The target is citrate lyase subunit beta, from bacteria: MLTRLPRLIGIALGAEDYVRNLRTERSPEGVELLFARCSILQAARSAGIQAFDTVYSDANNEEGFLREAAHIKQLGFDGKSLINPRQIELLHNLYAPTQKEVNHAKLVVEAAEASAREGRGVVSLNGKMVDSPVIERARLVLSRAELSGIREE

The starting design is a 90-residue minibinder: GDDDYSNSLTQGFDTGNGDKITQIVAVKAKSKKNALKLLEKFEKYAKELVKKKPSKAYKVALKAIKALRKLVKKAKDMPGSFEITKEYTQ

The two are predicted to dock like this:
């Protein structure tokens, strides 16, 4: 009998305690948090759980929220803690792939499935090798499109 | 300070661990009372968002927040560090 594990959660950084221990303060670019954020990401990936970024403390600064969220999305975070309900729409829109990204991901997955049906060990798309990490990324893009929708361009 | 950050809703997107699509929501708060207040605000906003911009993603987010709120109502209070997680699978 297979059961869901609804209590799987990510790891979050205690950013205020962290910067205090370093005798520094948070900055807009977050250079002071980069090592801690990357360490959390590695731990989460090793444990097979998600990584969630800390809150953005300036609750009404939408541009600042989007910059920090885009940065941590690029690092590989799976989501973020929110303190203002308006951040829901901002985060969902940010995590949604563009139509161009979705179209490319479909081509990658189709090429992988065709290669598997034909018993080939090599997947190629438009003359370039497509390896397992590229295929896995494409599947993630499609999953995000299904869950989060497709971002308006 | 740190009190401004003690009440938060975590939103996670897709676990990548299978063929199911999942959304993770979690609430962290100082108490059950604070968690319920936060979730009420988030649910209210999510309802308005679905009404103005109906989409599968926002409907799933609203359902996840509602489910989390039900779990919080049933949970025992843990003053000082209240945290509950809900994984919502489509």
């Amino acid at each position: 009998m297979l059961t869901r594990l609804p209590r799987l959660i990510g790891i979050a950084l205690g950013a205020e305690d962290y910067v205090r221990n370093l005798r520094t303060e948070r900055s807009p670019e977050g250079v002071e948090l980069l090592f801690a954020r990357c360490s959390i990401l590695q731990a989460a990936r090793s444990a097979g759980i998600q990584a969630f970024d800390t809150v953005y403390s300036d609750a009404n600064n939408e541009e600042g929220f989007l910059r920090e969220a885009a940065h941590i999305k690029q690092l590989g975070f799976d989501g973020k803690s929110l303190i203002n309900p308006r951040q829901i729409e901002l985060l969902h829109n940010l995590y949604a792939p563009t139509q161009k990204e979705v179209n490319h991901a479909k081509l990658v997955v189709e090429a992988a499935e065709a290669s598997a049906r034909e018993g080939r060990g090599v997947v190629s798309l438009n003359g370039k090798m497509v390896d397992s990490p590229v295929i896995e990324r494409a599947r993630l893009v499609l999953s995000r499109a299904e869950l989060s929708g497709i971002r308006e361009e | 300070g740190d009190d401004d950050y003690s009440n938060s809703l975590t939103q996670g997107f897709d676990t990548g661990n299978g063929d199911k699509i999942t959304q993770i929501v979690a609430v962290k708060a100082k108490s059950k009372k604070n968690a319920l207040k936060l979730l009420e605000k988030f649910e209210k906003y999510a309802k308005e968002l679905v009404k103005k911009k109906p989409s599968k993603a926002y409907k799933v987010a609203l359902k996840a927040i509602k489910a989390l709120r039900k779990l919080v109502k049933k949970a025992k209070d843990m003053p000082g560090s209240f945290e509950i997680t809900k994984e919502y699978t489509q």

The binder's first strand pairs with the target's strand at K80 to L82, beside target F52. One binder helix lies against target P85 to E89, while other parts of the binder reach target H92, Y95 and E146 to S148. All structures and effects of substitutions are computed predictions, not measurements.

## Candidate 1

True or false: F42N would boost the binder's predicted affinity. False; it drops sharply.

Binder F42, in the first helix, rests against target L82, I83, N84, P85 and I88. The small, polar asparagine keeps only P85, probably leaving a largely hydrophobic patch uncovered. Binder Y5 also loses target E16 and S57.

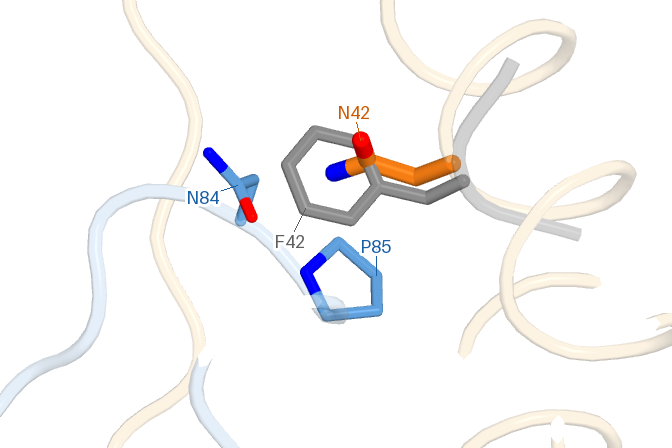
F42N near target N84 and P85, with the old side chain gray, the new one orange and target residues blue. Throughout, dashed lines are the polar contacts of just the one model drawn; the text goes by what most predictions agree on, which may be fewer bonds.

## Candidate 2

Does F13M make a better binder? Yes, it is predicted to, and it becomes the running best.

Like phenylalanine, methionine in this loop makes a backbone hydrogen bond with target D78 and touches L91, H92 and Y95. It loses target L147, as does binder I21, while binder T15 picks up L147 and hydrogen-bonds to target S143. The flexible side chain may fit more easily than a ring.

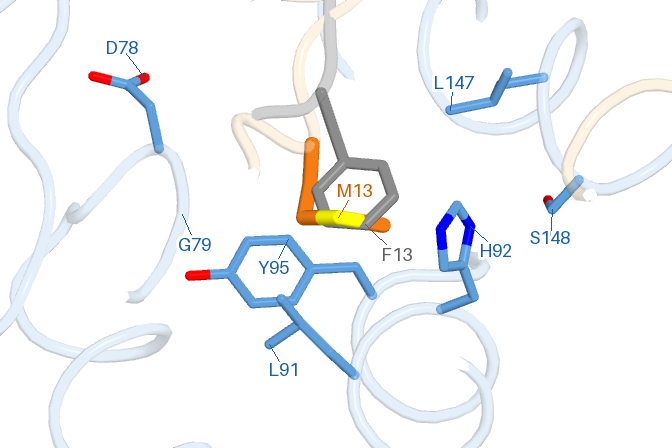
F13M among target D78, L91, H92, Y95 and L147.

## Candidate 3

Is G16L worth making? Probably, yes. A gain in binding is predicted, and it joins F13M in the running best.

In the second strand, glycine only grazes target S143, and leucine has no lasting target contact. Binder I21 regains target L147, while binder T15 loses its new contacts. This does not explain the gain, though leucine may steady the strand.

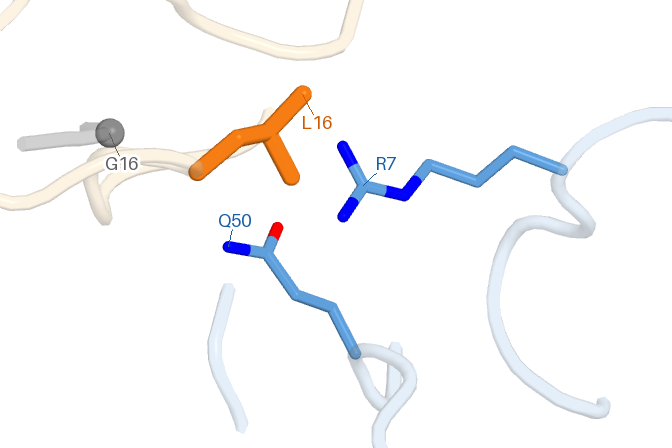
G16L with target R7 and Q50.

## Candidate 4

Does L9W/S55K compromise predicted binding relative to the running best? Yes, it does.

Tryptophan keeps the first strand's backbone hydrogen bond to target L82 and adds packing there. Binder S55, in a loop, has no steady partner, and lysine only brushes target N93 and S148. The contacts neither explain the loss nor single out a substitution.

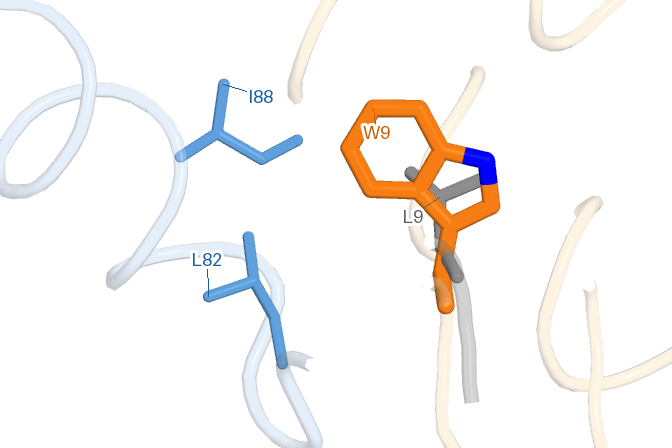
L9W beside target L82 and I88.

## Candidate 5

Does F42K push predicted affinity up or down? Down, by a lot.

Lysine keeps target P85 and hydrogen-bonds to the I83 backbone, but gives up the ring's other packing. The binder shifts, and its Y45 loses target I88 and E89. As with asparagine, a polar end seems a poor replacement for a broad hydrophobic face.

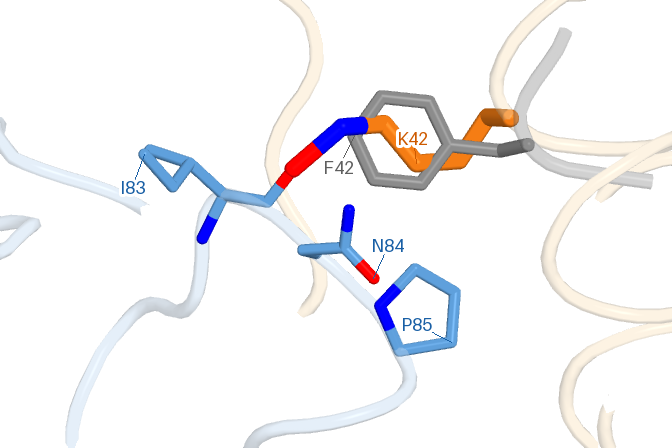
F42K beside target I83, N84 and P85.

## Candidate 6

True or false: S8T/G12S would raise the computed affinity. False; it goes down.

Both first-strand positions previously only skim the target. Threonine now sits against target V55 and I83, and serine against F52. The added bulk may disturb strand pairing, but neither substitution is tested alone.

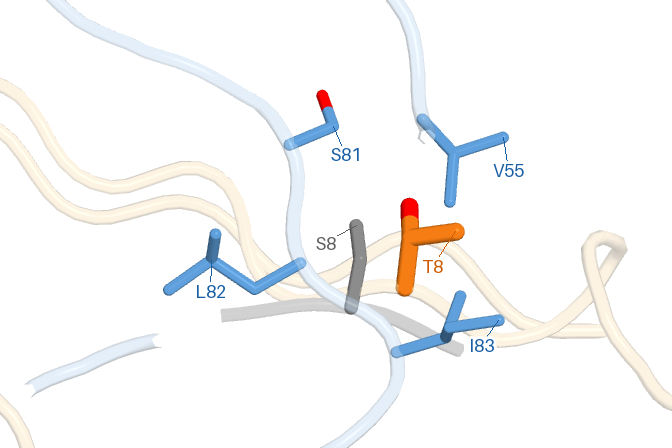
S8T near target V55, S81, L82 and I83.

## Candidate 7

Does A57Y improve the binder? No, the prediction is about the same.

In the second helix, tyrosine trades alanine's contact with target S148 for H92, and binder Y45 loses target I88. The changes may offset each other, and alanine stays.

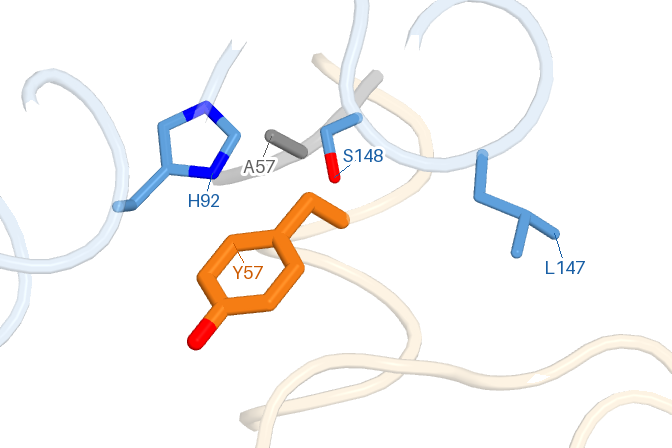
A57Y near target H92, L147 and S148.

## Candidate 8

Is G12L/Y45Q worth it? Probably not; binding is predicted to fall steeply.

Binder Y45, in the first helix, covers target P85, R86 and I88 and hydrogen-bonds to E89. Glutamine retains only P85, while leucine at binder position 12, like glycine, hardly meets the target. The binder shifts, and its F42 loses target L82 and I88. Either substitution could be responsible.

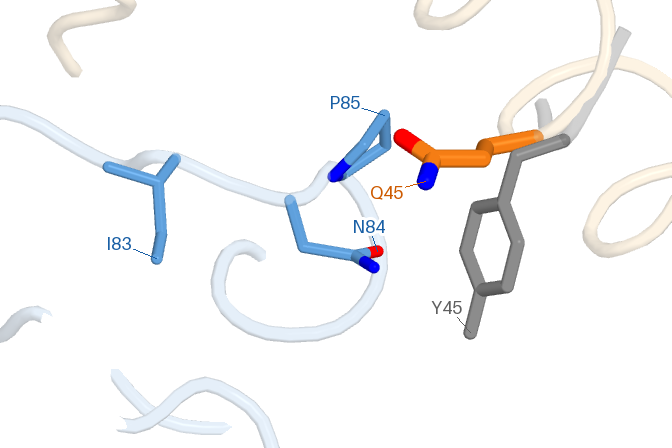
Y45Q near target I83, N84 and P85.

## Candidate 9

Does L16I weaken modelled binding? No, it roughly matches the running best.

Isoleucine reaches target S143 and L147, where leucine has no steady contact. The extra packing brings no evident benefit, so leucine stays.

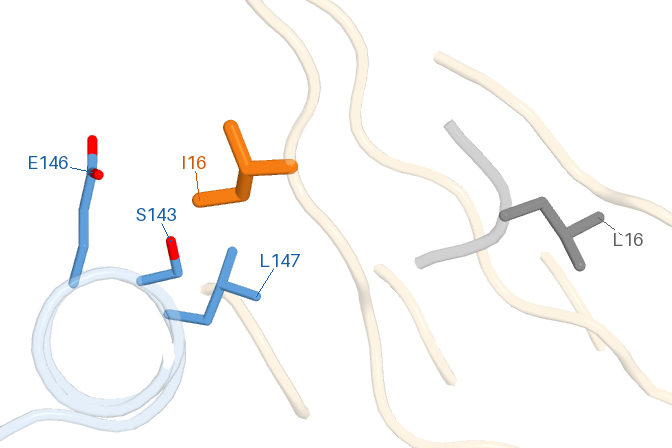
L16I beside target S143, E146 and L147.

## Candidate 10

Which way does Y45I move the expected affinity? Down.

Isoleucine holds target P85 but loses R86, I88 and the hydrogen bond to E89, although binder L49 now touches I88. The short, branched side chain probably cannot reach far enough along the target helix.

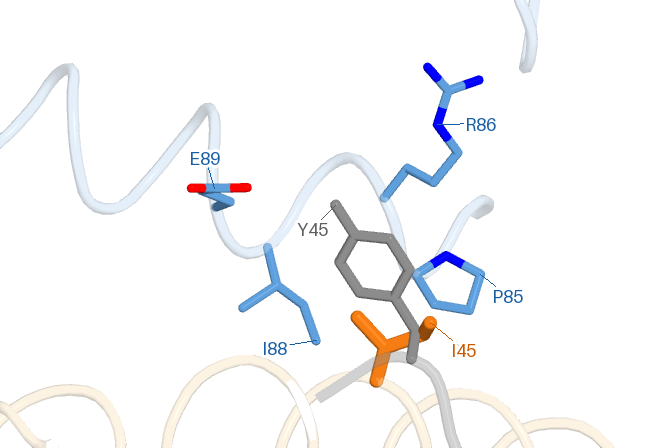
Y45I facing target P85, R86, I88 and E89.

## Candidate 11

True or false: S8P/Y58L would boost predicted affinity. False; it falls.

Proline settles against target V55 but generally suits strands poorly. In the second helix, leucine keeps tyrosine's contact with target H92 while losing E89 and a hydrogen bond to N93. Binder Y45 also loses target I88 and E89. The two substitutions' effects cannot be separated.

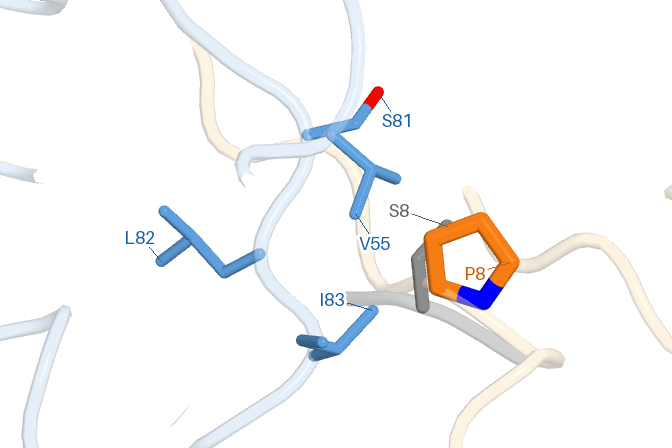
S8P near target V55, S81, L82 and I83.

## Candidate 12

Does T10L make a better binder? No, it is predicted to be much the same.

Leucine preserves this strand position's contact with target F52 but cannot make threonine's hydrogen bond to S81. New contacts, from binder Q11 to target L82 and binder K56 to target L147, may compensate. Threonine stays.

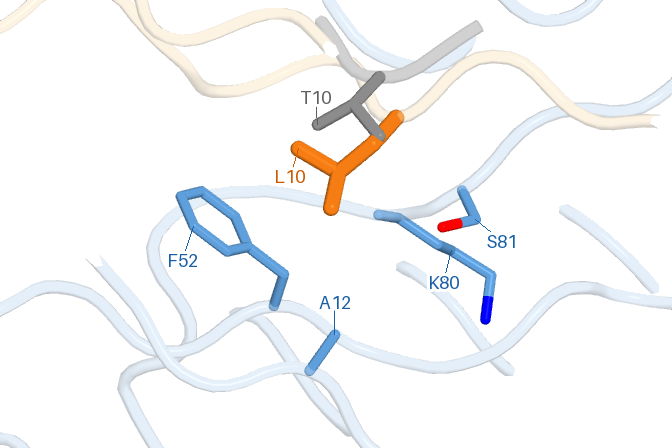
T10L near target F52, K80 and S81.

## Candidate 13

Is D14P/Y45K worthwhile? Probably, yes. Stronger binding is predicted, and both enter the running best.

Proline lies against target L147, which aspartate only grazes, and may stiffen the binder's loop. Lysine loses tyrosine's contacts with target R86 and E89 but keeps P85 and I88, presumably through its long hydrocarbon stem. Binder L16 gains target E146 and L147, and binder Q11 gains target L82. Neither substitution can be credited alone.

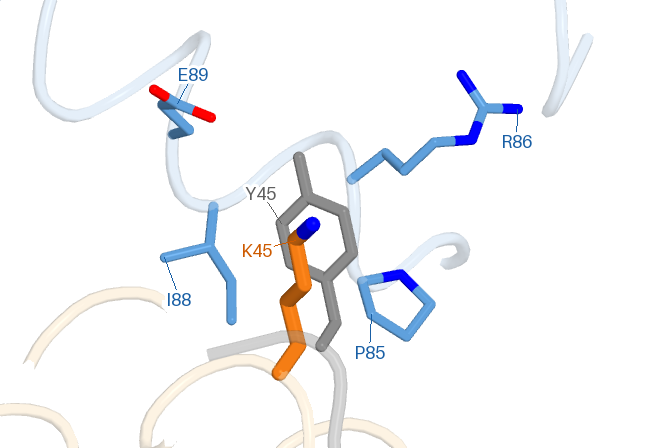
Y45K facing target P85, R86, I88 and E89.

## Candidate 14

Does L9F compromise predicted binding? No, it is about level with the running best.

Both residues hydrogen-bond to target L82 through the backbone, and the ring adds no steady contact of its own. Binder Q11 gains target L91 without evident benefit, and leucine stays.

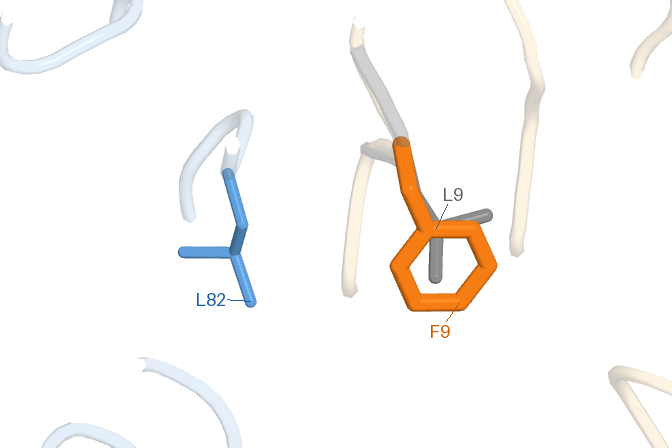
L9F beside target L82.

## Candidate 15

Does L16F send computed affinity up or down? Neither, it seems.

Binder L16 by now touches target S143, E146 and L147. Phenylalanine keeps the last two, while binder K53 loses packing against target E152. Either hydrophobic residue appears to serve, and leucine remains.

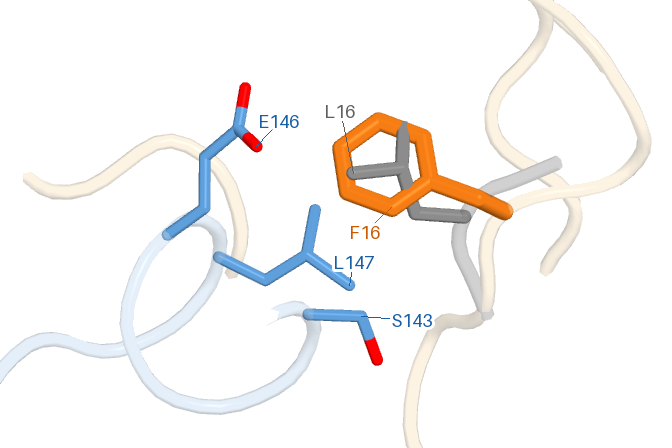
L16F beside target S143, E146 and L147.

## Candidate 16

True or false: K41Y/A57F would increase predicted affinity. False; it stays about level, and neither is kept.

In the first helix, tyrosine only brushes target P85, as lysine does. Phenylalanine keeps alanine's backbone hydrogen bond to target L147 but leans on H92 instead of L147 and S148. Binder Q11 and M13 lose target H92, so the ring may simply exchange one set of contacts for another.

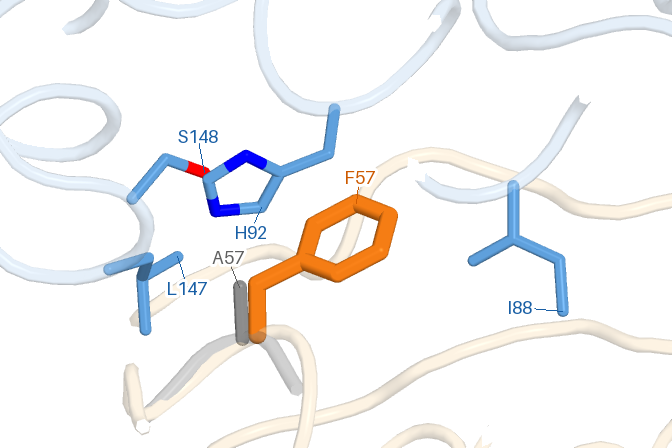
A57F near target I88, H92, L147 and S148.

## What the target wants

The best design is candidate 13, which carries F13M/D14P/G16L/Y45K and is predicted to bind far better than the start: GDDDYSNSLTQGMPTLNGDKITQIVAVKAKSKKNALKLLEKFEKKAKELVKKKPSKAYKVALKAIKALRKLVKKAKDMPGSFEITKEYTQ

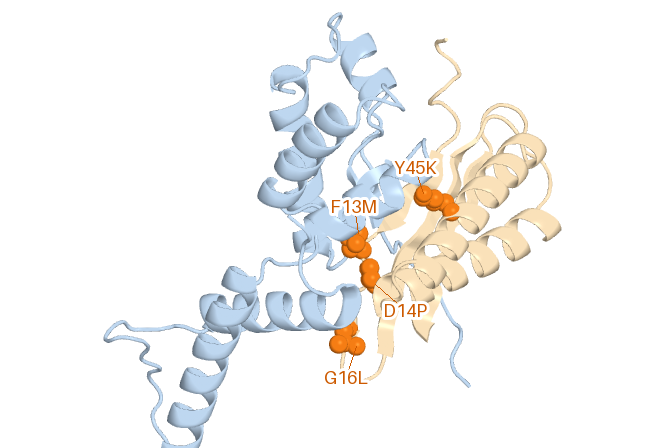
The final complex, with the target pale blue, the binder pale orange and the substituted side chains as orange spheres.

The predictions favor a binder strand and loop hydrogen-bonded to the target backbone, binder L9, Q11 and M13 pairing with target L82, K80 and D78, with hydrophobic packing on either side. The clearest preference is for binder F42 over target L82 to I88, where both polar replacements fare far worse. Methionine is favored over phenylalanine at binder position 13, against target L91, H92 and Y95.

Binder position 45 seems to need enough length to reach target P85 and I88, as tyrosine and lysine do, though lysine is tested only alongside binder P14. At binder position 16, leucine beats glycine, and isoleucine or phenylalanine does about as well as leucine.

The predictions give no reward for aromatic rings at binder positions 9 or 57. They also suggest leaving binder S8, G12 and Y58 alone, although that evidence comes only from paired substitutions.